Substitutions in a nanobody directed at a DUF1902 protein

The target is a DUF1902 domain-containing protein from Methylobacteriaceae: MSHPITVRCGWDQAAGLYVVRDSEVPGLVGEAPTMQDLMCRLPGLIRDRLGLAPDAAIDVFIERVAR

The starting nanobody, numbered sequentially along its chain, is: QVQLVESGGGLVQAGDSLRLSCAASGRTDSIFAMAWFRQAPGKEREFVAAILWGVNVRYYADSVRGRFTISKDNAKNTVNLRMNSLKSEDTAIYYCAAYLSSDSTFESLSEGVDYWGQGTQVTVSS

A model of the two together, with the target as the first chain:
């Protein structure tokens, strides 16, 4: 069974990084120089915050606020 | 060096289901992620879903939430998109995409794609 999670990401011009703007995971923070890097890091960050196993299946519903 | 061939498109009615497949061949050992994009006439190509290596993480655009499921066939280099509860706004050419690297800067996820398939048409009539 997968864990459905919504994450909103955007570009932070001042930092030069893509960042998590908001999410259903309380206290989730994340940043990366590219969106692909952020998407690689997010599963681990989410699993850590929710206390999930390192290989727990997750489904991320991603929304870009800087559209 | 990587070839992507989509299949499974067609003409269906609203509410129907379809299953798209994308077969990857060639030098596929470097594939980091595979994804589906779609493009309706006069619109930008938009992200639909992606699956990262290890098949335990799947990404979805919010517009397909609860209706589409991406999966990988472990015995093959094939990624599937099961599309349920199809709507007329799902009408588009669906493209398979492969990512070999995460180092691309982007305004859209399409800019980071290393290989595209030729596309398969999905038409949903009301």
């Amino acid at each position: 069974m997968s864990h459905p999670i919504t994450v909103r990401c955007g570009w932070d011009q001042a930092a030069g990084l893509y960042v998590v703007r908001d999410s259903e995971v309380p206290g989730l923070v994340g940043e990366a120089p590219t969106m692909q890097d952020l998407m690689c890091r997010l599963p681990g960050l989410i699993r850590d915050r929710l206390g999930l196993a390192p290989d727990a299946a997750i489904d991320v519903f991603i929304e870009r606020v800087a559209r | 060096q990587v070839q992507l061939v989509e299949s499974g498109g067609g003409l269906v009615q609203a509410g129907d289901s379809l299953r798209l497949s994308c077969a990857a061949s060639g030098r596929t050992d470097s594939i980091f992620a595979m994804a589906w994009f779609r493009q309706a006439p006069g619109k930008e190509r938009e992200f639909v879903a992606a699956i990262l290596w290890g098949v335990n993480v799947r990404y979805y655009a919010d517009s397909v939430r609860g209706r589409f499921t991406i999966s990988k066939d472990n015995a093959k280099n094939t990624v599937n998109l099961r599309m349920n509860s199809l709507k007329s706004e799902d009408t588009a050419i669906y493209y398979c995409a492969a990512y070999l690297s995460s180092d691309s800067t982007f305004e859209s996820l399409s800019e980071g794609v290393d290989y595209w398939g030729q596309g398969t048409q999905v038409t949903v009539s009301s």

All structures and changes in binding described here are computed, not measured.

The first candidate carries R58N in CDR2, and its predicted binding is unchanged from the reference, the best design so far and here the starting nanobody. The binder's Arg58 pairs through its backbone with target strand residues Ile58 and Val60 and forms a salt bridge to target Asp59. Asparagine keeps the pairing and hydrogen-bonds to that aspartate, apparently an adequate exchange. Without a gain, arginine stays.

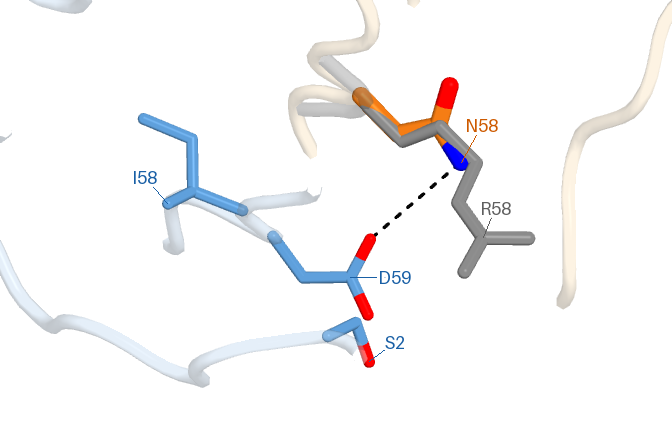
R58N beside target Ser2, Ile58 and Asp59, with the old side chain gray, the new one orange and target residues blue. These views use one predicted model apiece and draw its polar contacts as dashes; the text goes by what most predictions agree on, which may be fewer bonds.

Following F106I in CDR3, modelled binding is essentially unaltered. The phenylalanine only grazes target Gln36 and the isoleucine makes no lasting contact, so little seems to be at stake. The reference stands.

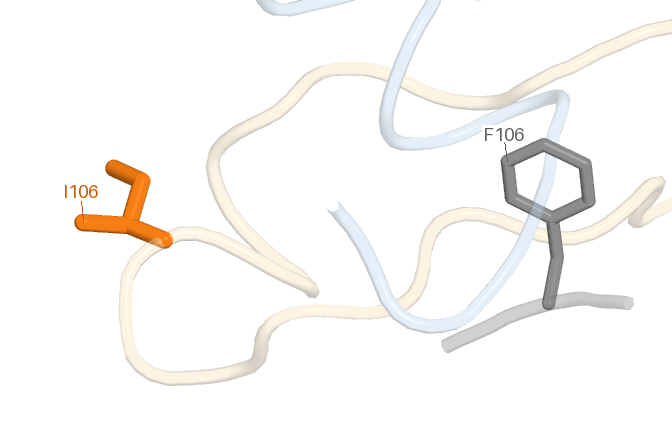
F106I, with the old binder laid onto the new pose and no target residue near enough to draw.

With R58S, S102H and D103P, predicted binding comes out far weaker, and the set is discarded. In the reference, Arg58 bridges to target Asp59, Ser102 brushes the target helix at Gln36, Asp37 and Cys40, and the binder's Asp103 has no steady partner. The candidate cannot be placed reliably on the target, and no single substitution can be blamed.

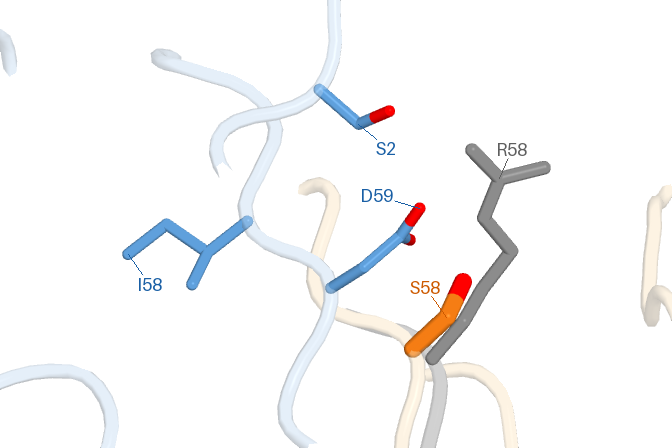
R58S near target Ser2, Ile58 and Asp59.

If the binder takes on A33M in CDR1, its engagement is expected to be enhanced. The alanine makes no consistent contact, whereas methionine lies against Gln36 and Met39 of the target helix, and the binder's Leu109 also gains contact with target Met35. A longer, flexible, nonpolar side chain plausibly fills space that alanine leaves open. This candidate becomes the reference.

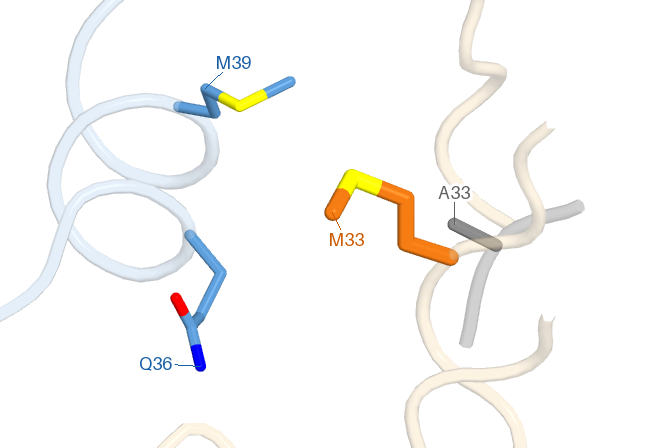
A33M with target Gln36 and Met39.

Against this reference, R58Q with S102R is predicted to bind far more weakly and is dropped. The substitutions replace the arginine paired with target Asp59 and a serine that now rests on target Asp37 and bonds through its backbone to target Thr34. No dependable complex emerges to show which change matters.

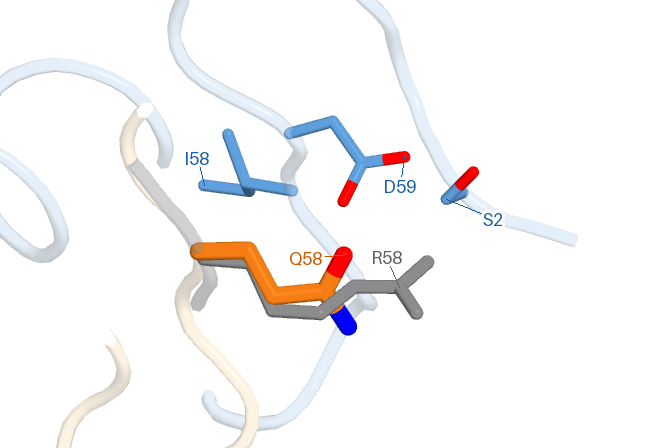
R58Q laid onto the earlier pose, near target Ser2, Ile58 and Asp59.

For Y99F in CDR3, computed binding remains about the same. Either ring sits against target Gln36, suggesting that the hydroxyl is dispensable. Elsewhere, the binder's Ser108 gains a backbone hydrogen bond to target Tyr18, while its Ser102 loses the one to target Thr34. The reference is kept.

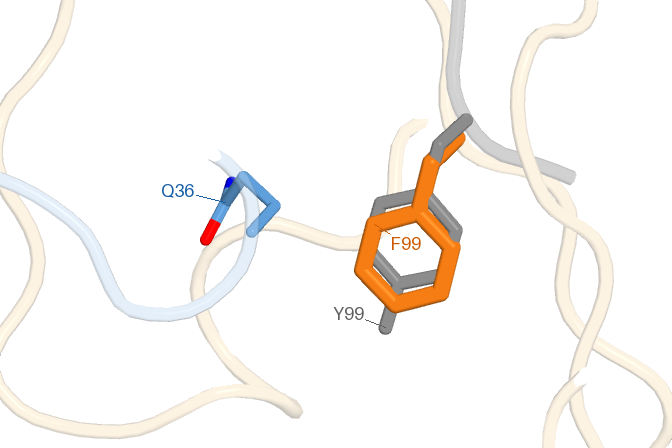
Y99F beside target Gln36.

Following S102L and E107N, both in CDR3, predicted binding is enhanced, and the pair is carried forward. Leu102 preserves the serine's contacts with target Thr34 and Asp37 and extends to Gln36 and Cys40 on the target helix. The binder's Asn107 makes the same backbone hydrogen bond to target Tyr18 as the glutamate. Wider coverage of the helix is a reasonable explanation, although removal of the negative charge may also contribute.

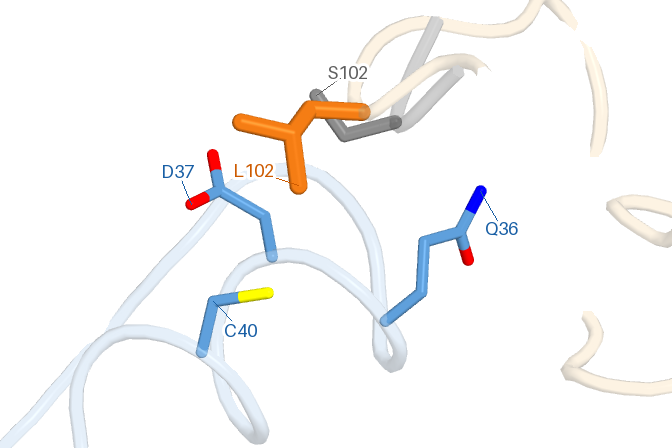
S102L with target Gln36, Asp37 and Cys40.

With V57L and S108N, modelled binding comes out much weaker than for the reference, and neither is retained. Beforehand, the binder's Val57 rests on target Pro43 and its Ser108 lightly touches target Tyr18. Leucine may fit poorly where the compact valine sits, but the candidate has no trustworthy placement and the two effects cannot be separated.

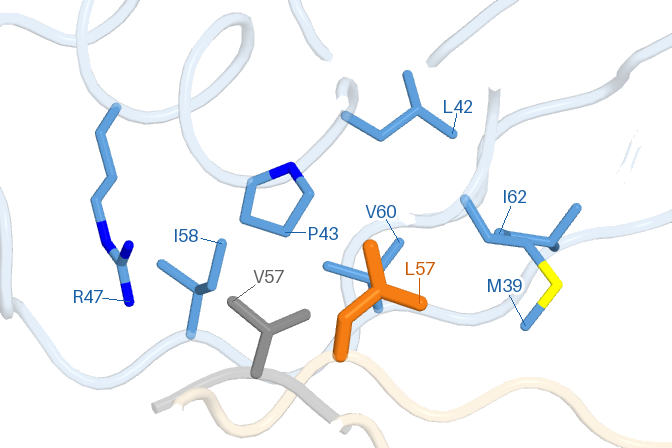
V57L amid target residues including Met39, Pro43, Ile58 and Val60.

If the binder takes on D103E in CDR3, its engagement is expected to be preserved. The aspartate has no stable contact, and the longer glutamate only just reaches target Thr34 and Gln36, apparently too little to matter. Aspartate remains.

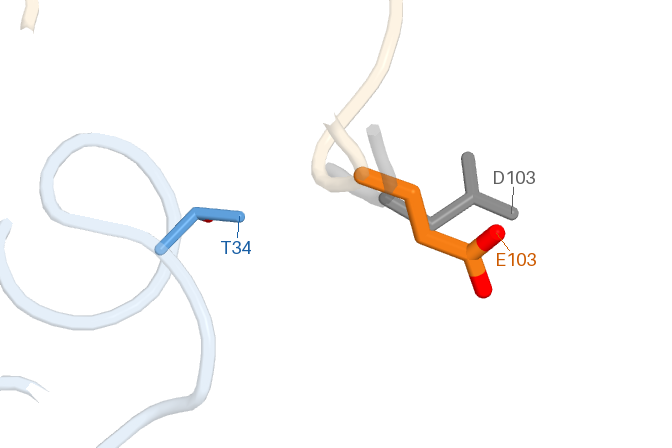
D103E near target Thr34.

Compared with the reference, R58E with Y99F is far weaker in predicted binding and is set aside. The reference has Arg58 on target Asp59 and Tyr99 on target Gln36, while the candidate's contacts are uncertain. Since Y99F alone is neutral in an earlier background, R58E is the likelier cause, presumably because it turns attraction to the aspartate into repulsion.

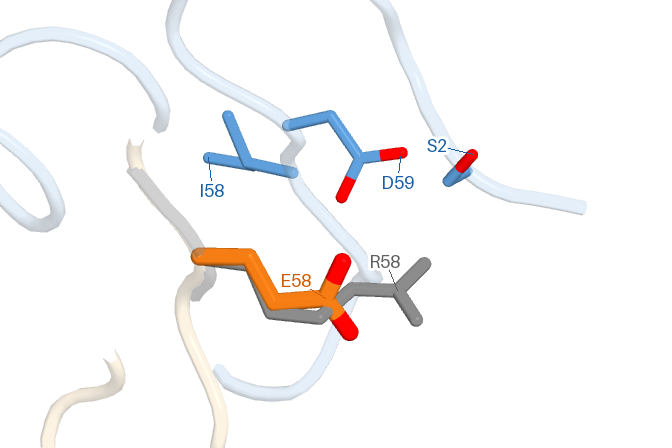
R58E laid onto the earlier pose, beside target Ser2, Ile58 and Asp59.

For Y59H in CDR2, computed binding deteriorates sharply. The binder's Tyr59 hydrogen-bonds to the backbone of target Met39 and nestles against that residue, Val60 and Ile62, spanning the target's helix and strand. Histidine yields no reliable complex, probably because it is too short and polar to do both jobs. Tyrosine stays.

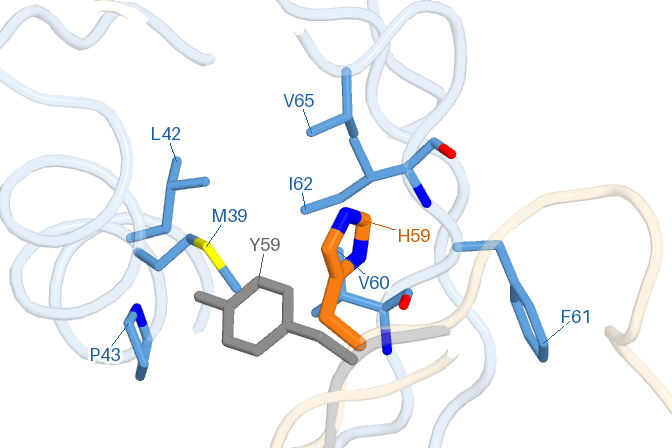
Y59H laid onto the earlier pose, among target residues including Met39, Val60 and Ile62.

Following N56P in CDR2, predicted binding is enhanced, giving a new reference. Proline gives up the asparagine's hydrogen bonds to target Arg47 and Asp55, but lies against target Asp55 and Ala57 and keeps the backbone pairing with target Ile58. The binder's Asp62 gains a backbone pairing with target Ile62, and its Asn107 settles against target Tyr18. Because proline restricts the backbone, it may hold this segment in a shape suited to the target strand.

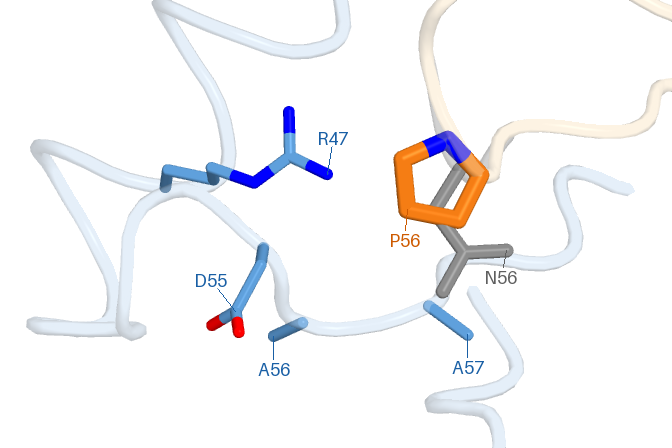
N56P with target Arg47, Asp55, Ala56 and Ala57.

With V55E, Y99F and F106G, modelled binding comes out stronger, and all three are adopted. Where the valine has no steady partner, Glu55 in CDR2 forms a salt bridge to target Arg47. The binder's Phe99 stays on target Gln36, and its Gly106 loses the phenylalanine's marginal touch on target Thr34. Packing of binder Pro56 on target Asp55 and of binder Asn107 on target Tyr18 also disappears. The new charge pair is the most visible explanation, but no candidate isolates it.

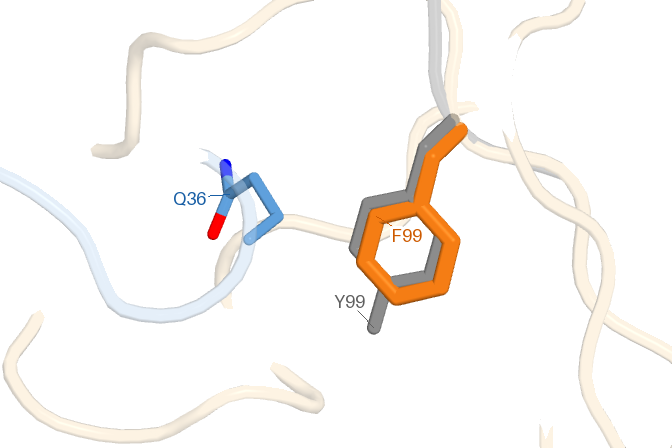
Y99F next to target Gln36.

If the binder takes on L52T, V57I and Y59K, all in CDR2, its engagement is expected to be severely impaired. In the reference, Leu52 skims the target helix, Val57 meets target Pro43, and Tyr59 lies against target Met39, Val60 and Ile62. The candidate has no credible pose and is discarded. A charged lysine in that nonpolar site is a likely liability, consistent with Y59H, though the other substitutions may contribute.

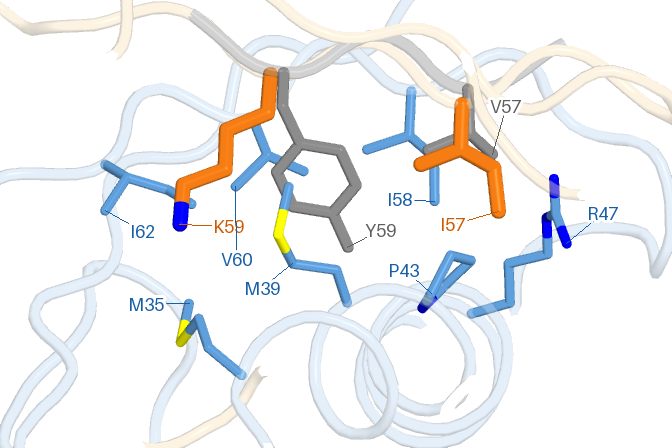
Y59K and V57I laid onto the earlier pose, with target residues including Met39, Pro43, Val60 and Ile62.

Relative to the reference, G112I in CDR3 is predicted to bind more weakly and is not kept. A glancing contact with target Gln36 gives way to one with target Asp37. The binder's Phe32 and Ser101 lose their contacts with target Gln36, and its Tyr60 leaves target Asp59. These scattered losses suggest that a branched side chain disturbs a loop conformation that glycine permits.

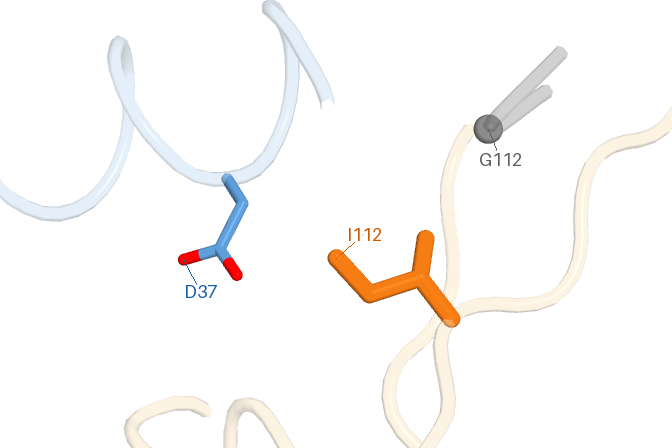
G112I near target Asp37, with the old binder laid onto the new pose.

For F32W, R58I and S104G together, computed binding deteriorates, and the reference stands. The binder's Trp32 covers target Gln36 and Cys40 as phenylalanine does, and its Gly104 remains as peripheral as the serine. The new isoleucine keeps the backbone pairing but loses the packing and salt bridge with target Asp59. Binder Met33, Tyr60 and Asp62 also lose contacts with target Gln36, Asp59 and Ile62, respectively. Depriving the target aspartate of a polar partner may be costly, although the larger tryptophan could also shift the fit.

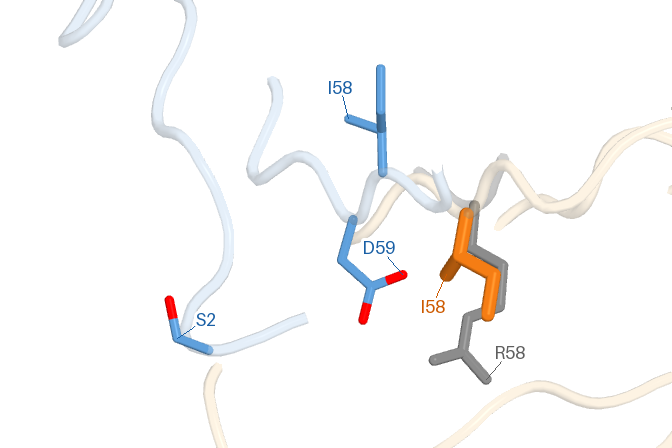
R58I beside target Ser2, Ile58 and Asp59.

The best design overall combines A33M, V55E, N56P, Y99F, S102L, F106G and E107N. It has a confidently modelled interface and is predicted to bind far better than the starting nanobody.

Its sequence is: QVQLVESGGGLVQAGDSLRLSCAASGRTDSIFMMAWFRQAPGKEREFVAAILWGEPVRYYADSVRGRFTISKDNAKNTVNLRMNSLKSEDTAIYYCAAFLSLDSTGNSLSEGVDYWGQGTQVTVSS

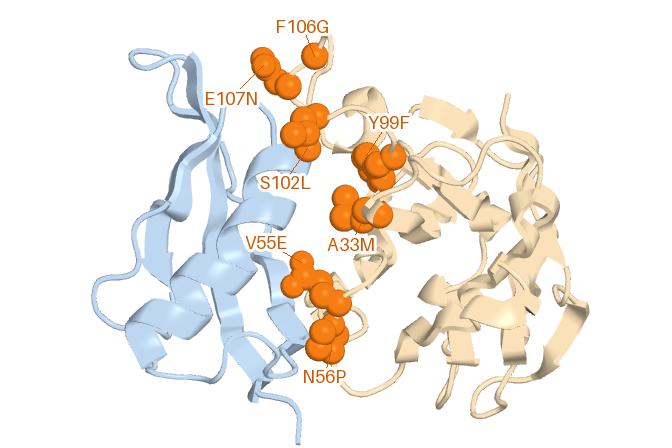
The final complex, with the target pale blue, the binder pale orange and side chains that differ from the start as orange spheres.

The predictions favor a binder that pairs its backbone, at positions 56, 58, 60 and 62, with the target strand from Ile58 to Ile62. Along this binder segment they prefer tyrosine at 59 to span strand and helix, proline at 56, and a polar partner for target Asp59 at 58, either arginine or asparagine. Glutamate at 55, facing target Arg47, and a compact valine at 57 are supported only by combined substitutions.

On the target helix from Met35 to Cys40, the predictions favor nonpolar coverage, most clearly by the binder's Met33, alongside Phe32, Leu102, Leu109 and an aromatic ring at 99. Binder positions 103 and 106 tolerate the single substitutions tried. The changes to avoid are histidine and probably lysine at 59, a bulky replacement for Gly112 and, with less certainty, an acidic or nonpolar side chain at 58.